# Nanobody mutants against a Nitrospirota PilT domain protein

The target is a PilT domain protein from Nitrospirota.

Target sequence: MLFVFVDTSALVAFFDKSDNHHLEAIAKMKVIKQQKIKLLMSDYIFDETVTMVLAKVGHKIAVEVGESILNQHIIKIVSLSDAIKRRAWEYFKRHNDKIYSFTDCTSFVLMEEKGISYYFSFDDDFKRAGFIDIYRRYL

Starting nanobody, numbered sequentially: QVQLVESGGGLVQAEGSLRLSCLVSGDLFDYGGVGWYRQAPGKQREFVARILGPDRIKYADSVRGRFTISKDNSKKTLYLQMGSLQPEDTAVYYCRLEQFDSYWGQGTQVTVSS

Here is the predicted structure of the unmutated complex.
Amino acid sequence: MLFVFVDTSALVAFFDKSDNHHLEAIAKMKVIKQQKIKLLMSDYIFDETVTMVLAKVGHKIAVEVGESILNQHIIKIVSLSDAIKRRAWEYFKRHNDKIYSFTDCTSFVLMEEKGISYYFSFDDDFKRAGFIDIYRRYL
Amino acid sequence: QVQLVESGGGLVQAEGSLRLSCLVSGDLFDYGGVGWYRQAPGKQREFVARILGPDRIKYADSVRGRFTISKDNSKKTLYLQMGSLQPEDTAVYYCRLEQFDSYWGQGTQVTVSS
């Protein structure tokens, strides 16, 4: 089974109809489902997504988004280990010349640990970190 | 469903060379991290080399400069070219595919004599 990392930008675009990437996110999610791709995310991505929707749209929609993510069979949420968090902190400290959030750093370390090279995101940070957009190279 | 089959192990004299191969069945070979690990008698399995994506290659410090990892996507085969072999390189060498889950081969014995 093929796993692709999904980040906050893709999830927000998919669930928020007012997002500039909404229609693109819908189309891409349809292809992901057709190809039987599993989406991997961390508990930090879940937190960031729900918190952002709360701030951007409102509490009712944030609850609906959280419930939708938790009930999606194609989305796997993993809890970040202490080891991943420590390595992400070291990564964050070393890249003072990049605008990576700590959540981004945890995502990069998790992907490296799990052998995940491909991502679904509308954020350029994954490309800068050397990962591959699943749609630009192989779909 | 994913199967990994190593080959190319054997007995070689110190300073010699050996090339290991790992044939991988299934579709994940093109998408996953692929690499080699080894386990000497009485020791824990240790990392040797890994390819993650087209331009991300990593080596253990103990083999850097002596070993070269490569893969051929058309043949679904991972390679380890081992040069300047020493007795401490004696181990069972395992192929690993990683795509969230880990898939391991059965291992191939490499023995380096003095």

All structures and mutational effects described here are computational predictions rather than measurements.

## The CDR loops and the target's N-terminal strand

L52T/Q99M is predicted to be highly unfavorable for binding. In the starting design, the first baseline, CDR2 residue L52 lies against target E112, G115 and S117. CDR3 residue Q99 rests on target L2 and F3 and hydrogen-bonds to the F3 backbone. The mutant has no reliable pose, but threonine would offer less nonpolar surface and methionine lacks glutamine's amide.

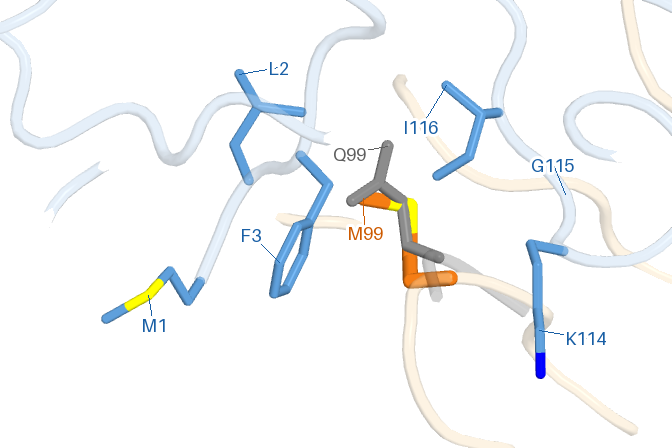
Q99M overlaid on the baseline pose near target L2 and F3, with the old side chain gray, the new one orange and target residues blue. In every panel, a dashed line is a polar contact in that particular model; the text counts only contacts that most of the models share.

Introduced into the baseline, L52K/E98G/Q99L/F100L produces a large predicted loss in binding. In CDR3, E98 originally contacts target K114 and G115, while F100 nestles among target F3, L40, K76, V78 and K114. No dependable complex emerges. Shrinking F100 may underfill this partly hydrophobic site, although the changes at L52, E98 and Q99 could matter as much.

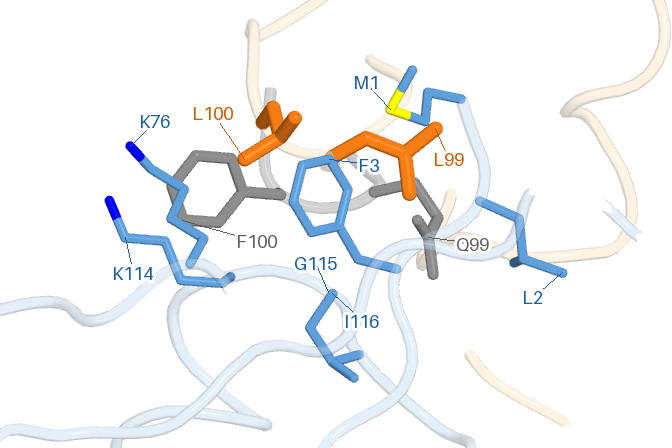
F100L and Q99L overlaid on the baseline pose near target F3, K76 and K114.

The Y31V/R56Y/Q99N/F100N mutant has much lower predicted affinity than the baseline. It removes the CDR1 ring that lies against target L2, Y118 and Y138, and the CDR2 arginine that pairs with target E112. It also puts a small polar group in the F100 site. With the pose unresolved, these plausible costs cannot be separated.

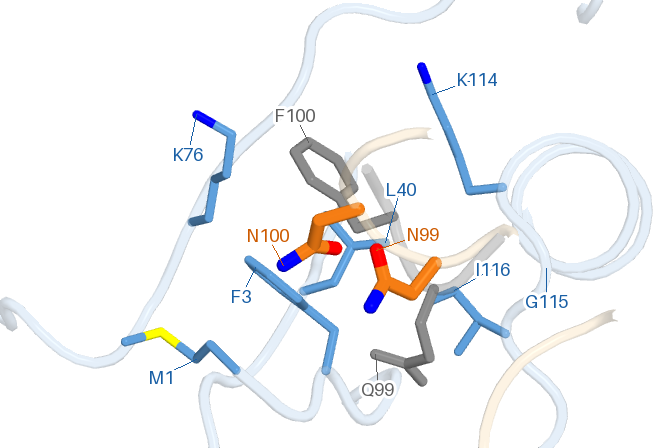
F100N and Q99N overlaid on the baseline pose near target F3, L40 and K76.

G33R/F100M probably leaves the nanobody binding far less tightly, and the model cannot place it with confidence. G33 in CDR1 only grazes target G115, but arginine may need more room than is available there. Methionine keeps position 100 hydrophobic while giving up the flat, rigid ring.

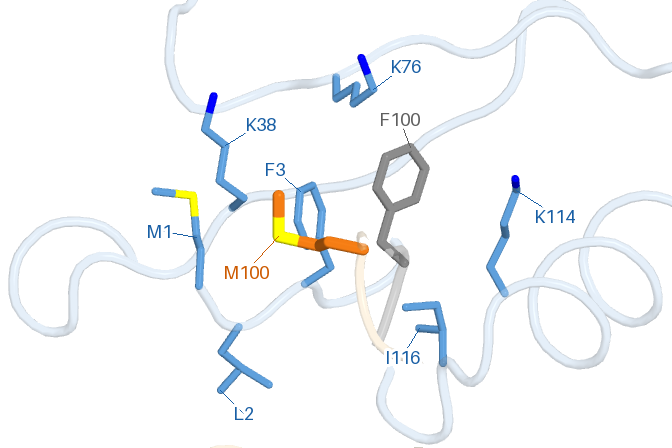
F100M overlaid on the baseline pose near target F3, K76 and K114.

## CDR1 and the surface around target G115 and Y118

With L28Y/D30Y/G33H/P54I, predicted target engagement is greatly reduced. In the baseline, L28 contacts target L2, D30 brushes target Y118, and P54 in CDR2 rests on target I132. Adding rings to CDR1 could crowd the interface, and losing proline could loosen CDR2, but there is no trustworthy pose to test either idea.

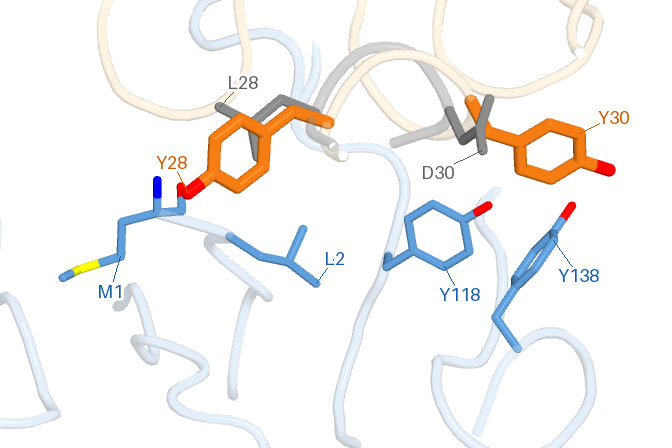
L28Y and D30Y overlaid on the baseline pose near target L2, Y118 and Y138.

G33A/E98K is predicted to be favorable for binding. K98 keeps contact with target K114 and adds a hydrogen bond to the target E113 backbone, while A33, like glycine, only skims target G115. Elsewhere, D30 gains a salt bridge to target R137, R50 loses its hydrogen bond to the target E112 backbone, and Q99 leaves target L2. Lysine may suit the acidic neighborhood of target E112 and E113, although neither mutation is tested alone. Both enter the baseline.

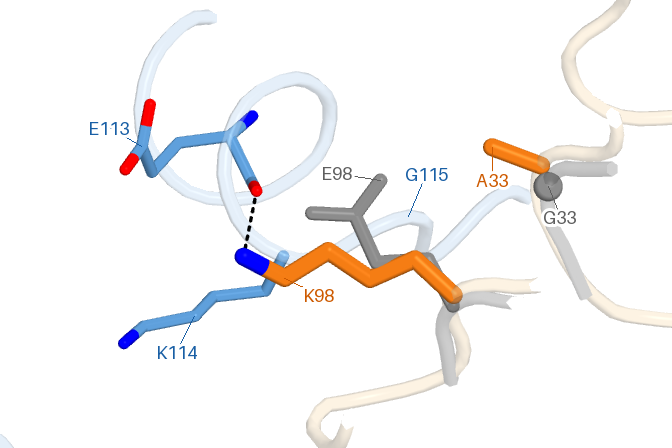
E98K and G33A with target E113, K114 and G115.

Added to this baseline, Y31W/A33H/R50E/G53S produces a predicted loss in binding. W31 reaches target I134 but lacks the hydrogen bonds that Y31 now makes to target S117, R137 and Y138. H33 gains a hydrogen bond to target S117, while S53 remains peripheral. R50E removes a salt bridge to target E112 and may repel that residue. L52 and P54 also lose packing, so the cost may be spread across CDR2.

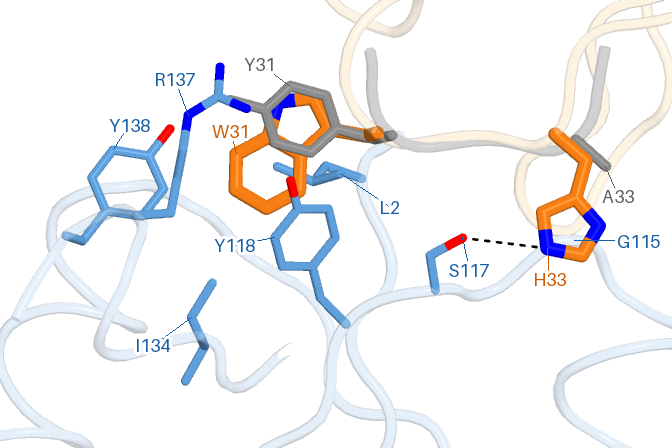
Y31W and A33H with target G115, S117, I134 and R137.

The predicted affinity of D30Y/Y31K/A33Q/P54L is far below the baseline's. Y30 gives up the salt bridge to target R137. K31 still touches target L2, Y118 and Y138, but loses tyrosine's hydrogen bonds and its contact with R137. Together they make CDR1 more positive beside a target arginine, a likely mismatch. Q33 bonds to the target E112 backbone, and L54 stays on target I132.

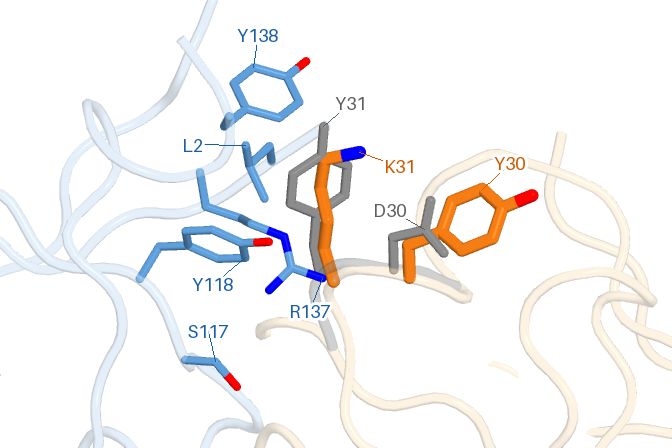
Y31K and D30Y with target L2, Y118, R137 and Y138.

G32Y/K98R is expected to leave the nanobody binding much less tightly, and no reliable pose is found. G32 sits at the edge of target G115, where a ring may not fit. Arginine preserves the charge of K98 but has a broader tip, so either mutation could contribute.

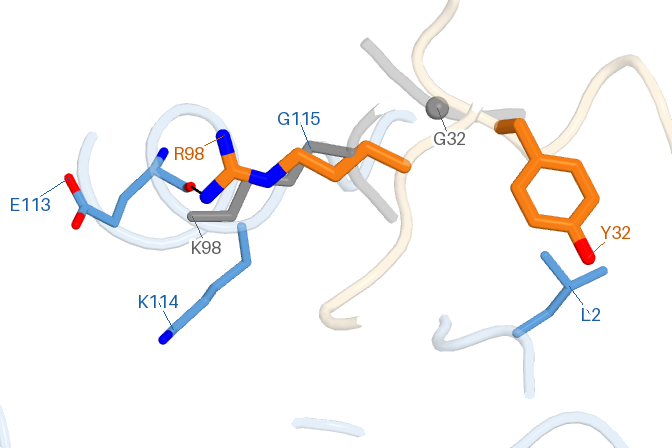
K98R and G32Y with target E113, K114 and G115.

L28S/G32S/K98R/F100L sharply reduces modelled target engagement. R98 reproduces lysine's contacts, S32 remains marginal, and A33 and L52 even gain hydrogen bonds. However, S28 lets go of target L2, and L100 keeps packing against target F3 and K76 but not L40, V78 or K114. Lost nonpolar contact is the likeliest explanation.

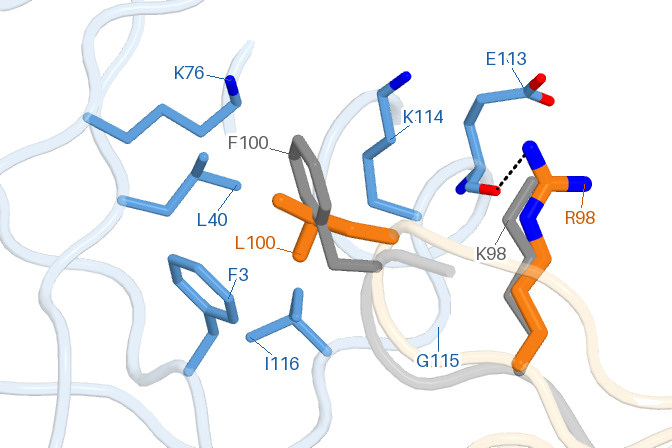
F100L and K98R with target F3, L40, K76, E113 and K114.

## Polar and aromatic contacts at target E112, F3 and R137

R56H/Q99S is predicted to be strongly unfavorable for binding. H56 retains the hydrogen bond to the target A129 backbone and the contact with target F131, but the salt bridge to target E112 becomes a hydrogen bond. The shorter S99 leaves target F3 and bonds to the target M1 backbone. Both the weaker charge pairing and the lost F3 contact may contribute.

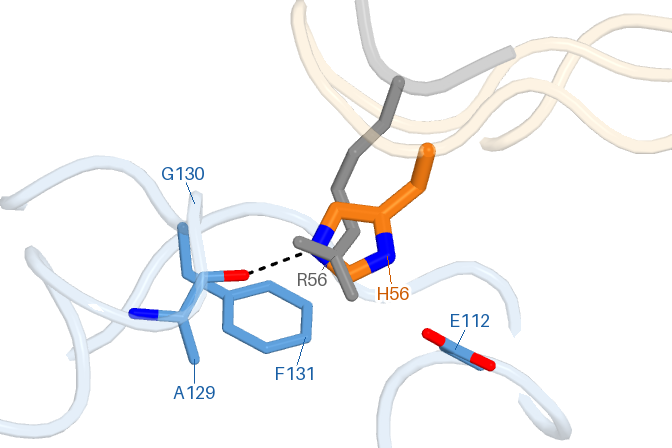
R56H with target E112, A129, G130 and F131.

In the baseline, Y31F/Q99N produces no net change in predicted binding and is not carried forward. F31 loses the hydrogen bonds to target R137 and Y138 but still packs against target L2, Y118 and R137. N99 keeps the target F3 contacts and adds a bond to the target G115 backbone. Unless the effects cancel, the ring at 31 matters more than its hydroxyl, and a shorter amide can serve at 99.

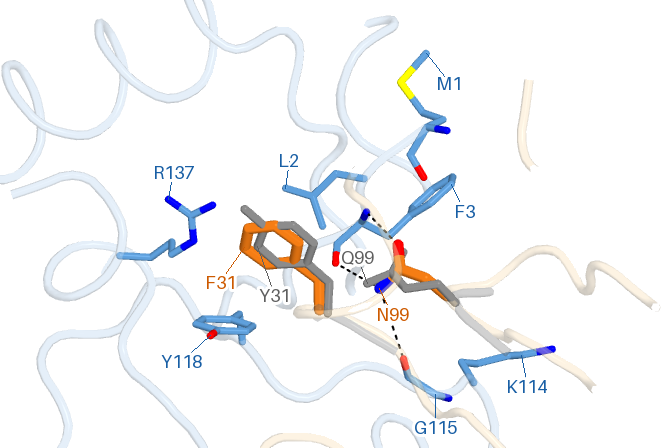
Y31F and Q99N with target L2, F3, G115, Y118 and R137.

Y31E/G32R has much lower predicted affinity than the baseline, with no credible pose. Glutamate could in principle pair with target R137, but it cannot replace a ring lying against target L2 and Y118. Arginine also adds bulk where G32 approaches target G115.

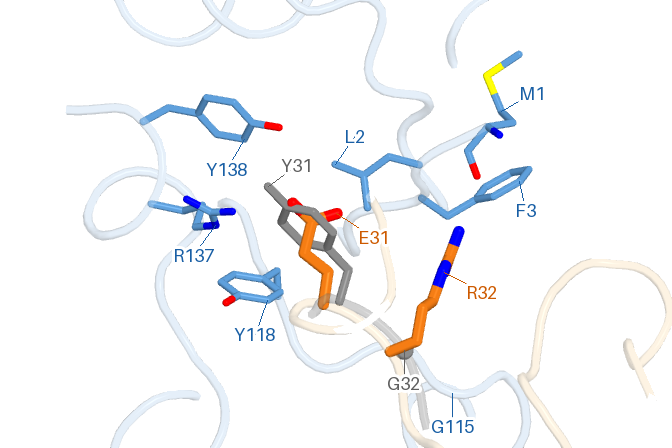
Y31E and G32R overlaid on the baseline pose near target L2, G115, Y118 and R137.

Q99N/F100G probably leaves the nanobody binding far less tightly. N99 again bonds to the target F3 and G115 backbones. G100 keeps the main-chain hydrogen bond to target K114 but loses all of phenylalanine's packing. Because Q99N is tolerated alongside Y31F, the missing F100 ring is the probable cause.

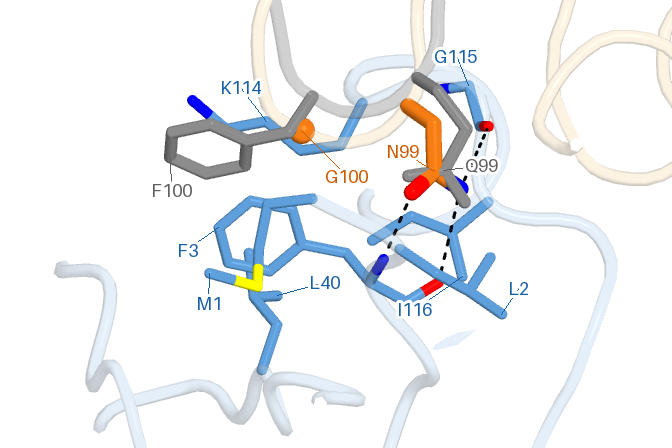
Q99N and F100G with target F3, L40, K114 and G115.

## The loops around target K114 and S117

With L28R/Y31L/A33N/L52T, predicted target engagement falls steeply, and the nanobody shifts position. R28 forms hydrogen bonds to target M1, L2, Q35 and Y138, and N33 to the target E112 and E113 backbones. However, L31 makes no lasting contact and T52 only grazes target E112. The salt bridges from D30 and R50 disappear, as does P54's contact with target I132. The new polar contacts apparently cannot compensate.

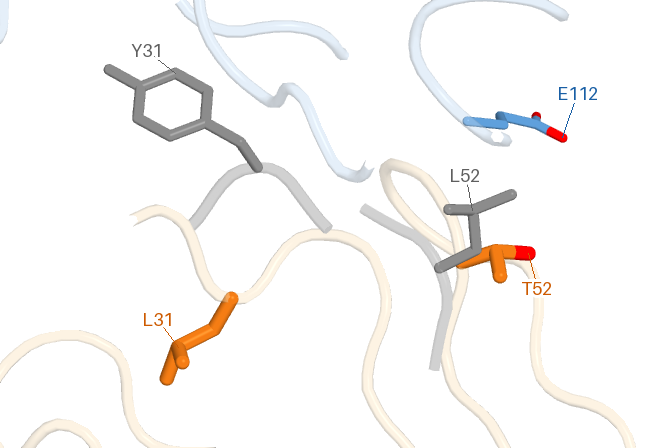
Y31L and L52T near target E112, with the baseline nanobody laid onto the new pose.

D30E/Y31F/R50W/P54A is predicted to be favorable for binding. The longer E30 keeps the salt bridge to target R137, packs against it and adds a hydrogen bond to target Y118. F31 lies against target L2, Y118, R137 and Y138. W50 exchanges the salt bridge to target E112 for packing. A54 stays on target I132 and bonds to the target G130 backbone, plausibly through the backbone NH that proline lacks.

The backbones of F31, G32 and A33 also gain bonds to target S117 or G115, and L52 reaches target F131. This suggests a closer overall fit, with no mutation individually credited. All four enter the baseline.

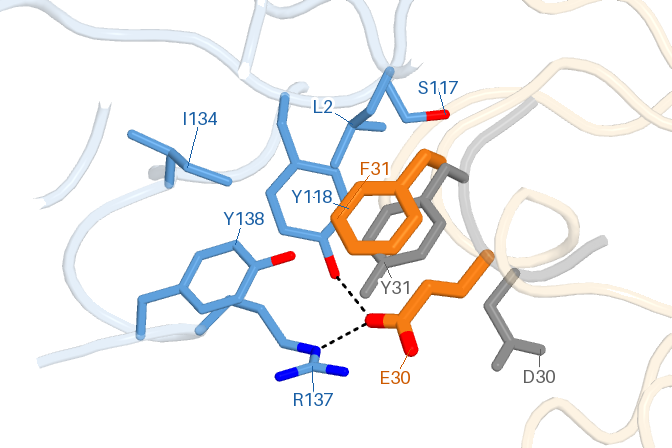
Y31F and D30E with target L2, S117, Y118, R137 and Y138.

Introduced into the updated baseline, L28Y/G32S/K98R/F100R produces a large predicted loss in binding, leaving the pose undetermined. R100 would put a positive charge beside target K76 and K114 and the hydrophobic F3 and L40. The other mutations could disturb L28's contact with target L2, G32's backbone bond to target S117, or K98's to target E113.

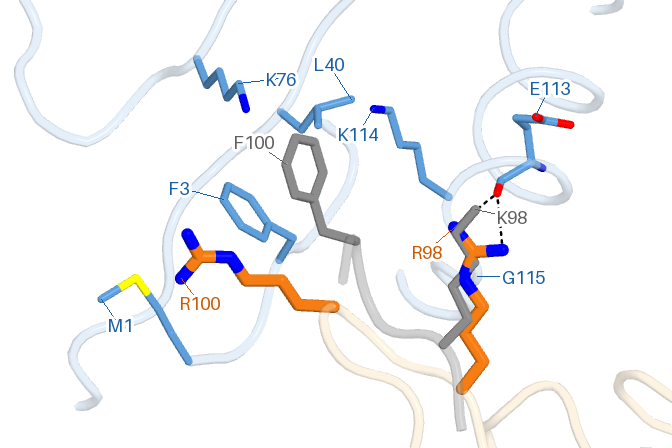
F100R and K98R with target F3, L40, K76, E113 and K114.

## What the predictions favor

The best design carries D30E, Y31F, G33A, R50W, P54A and E98K. It has a confidently modelled interface and is predicted to bind better than the starting nanobody.

Final sequence: QVQLVESGGGLVQAEGSLRLSCLVSGDLFEFGAVGWYRQAPGKQREFVAWILGADRIKYADSVRGRFTISKDNSKKTLYLQMGSLQPEDTAVYYCRLKQFDSYWGQGTQVTVSS

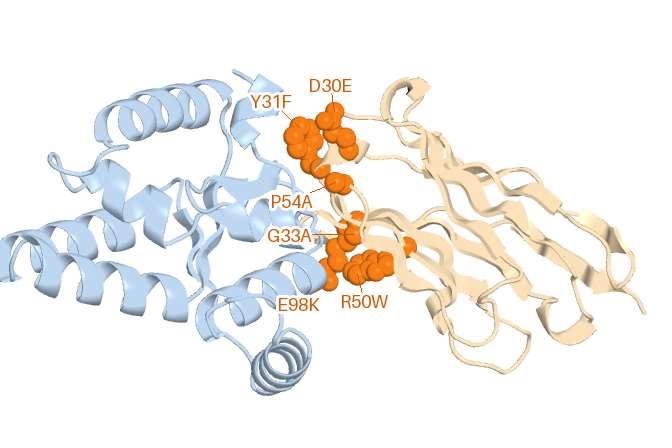
The final complex, with the target pale blue, the nanobody pale orange and side chains that differ from the start as orange spheres.

The predictions favor two aromatic anchors: F100 against target F3, L40, K76 and K114, and phenylalanine or tyrosine at 31 against target L2, Y118, R137 and Y138. Leucines at 28 and 52 supply further packing, and an amide side chain at 99 bonds to the target F3 backbone.

The favored charges are an acid at 30 for target R137, lysine at 98 near the target E113 backbone, and R56 for target E112. The final design's K58 also pairs with E112, and position 50 accepts tryptophan. Small residues at 32, 33 and 54 appear to let the nanobody backbone approach target S117, G115 and G130.

The predictions argue against nonaromatic residues at 31 or 100, bulk at 32 or 33, an acid at 50, and trading established packing for scattered hydrogen bonds. Because every mutant combines mutations, these preferences remain inferences.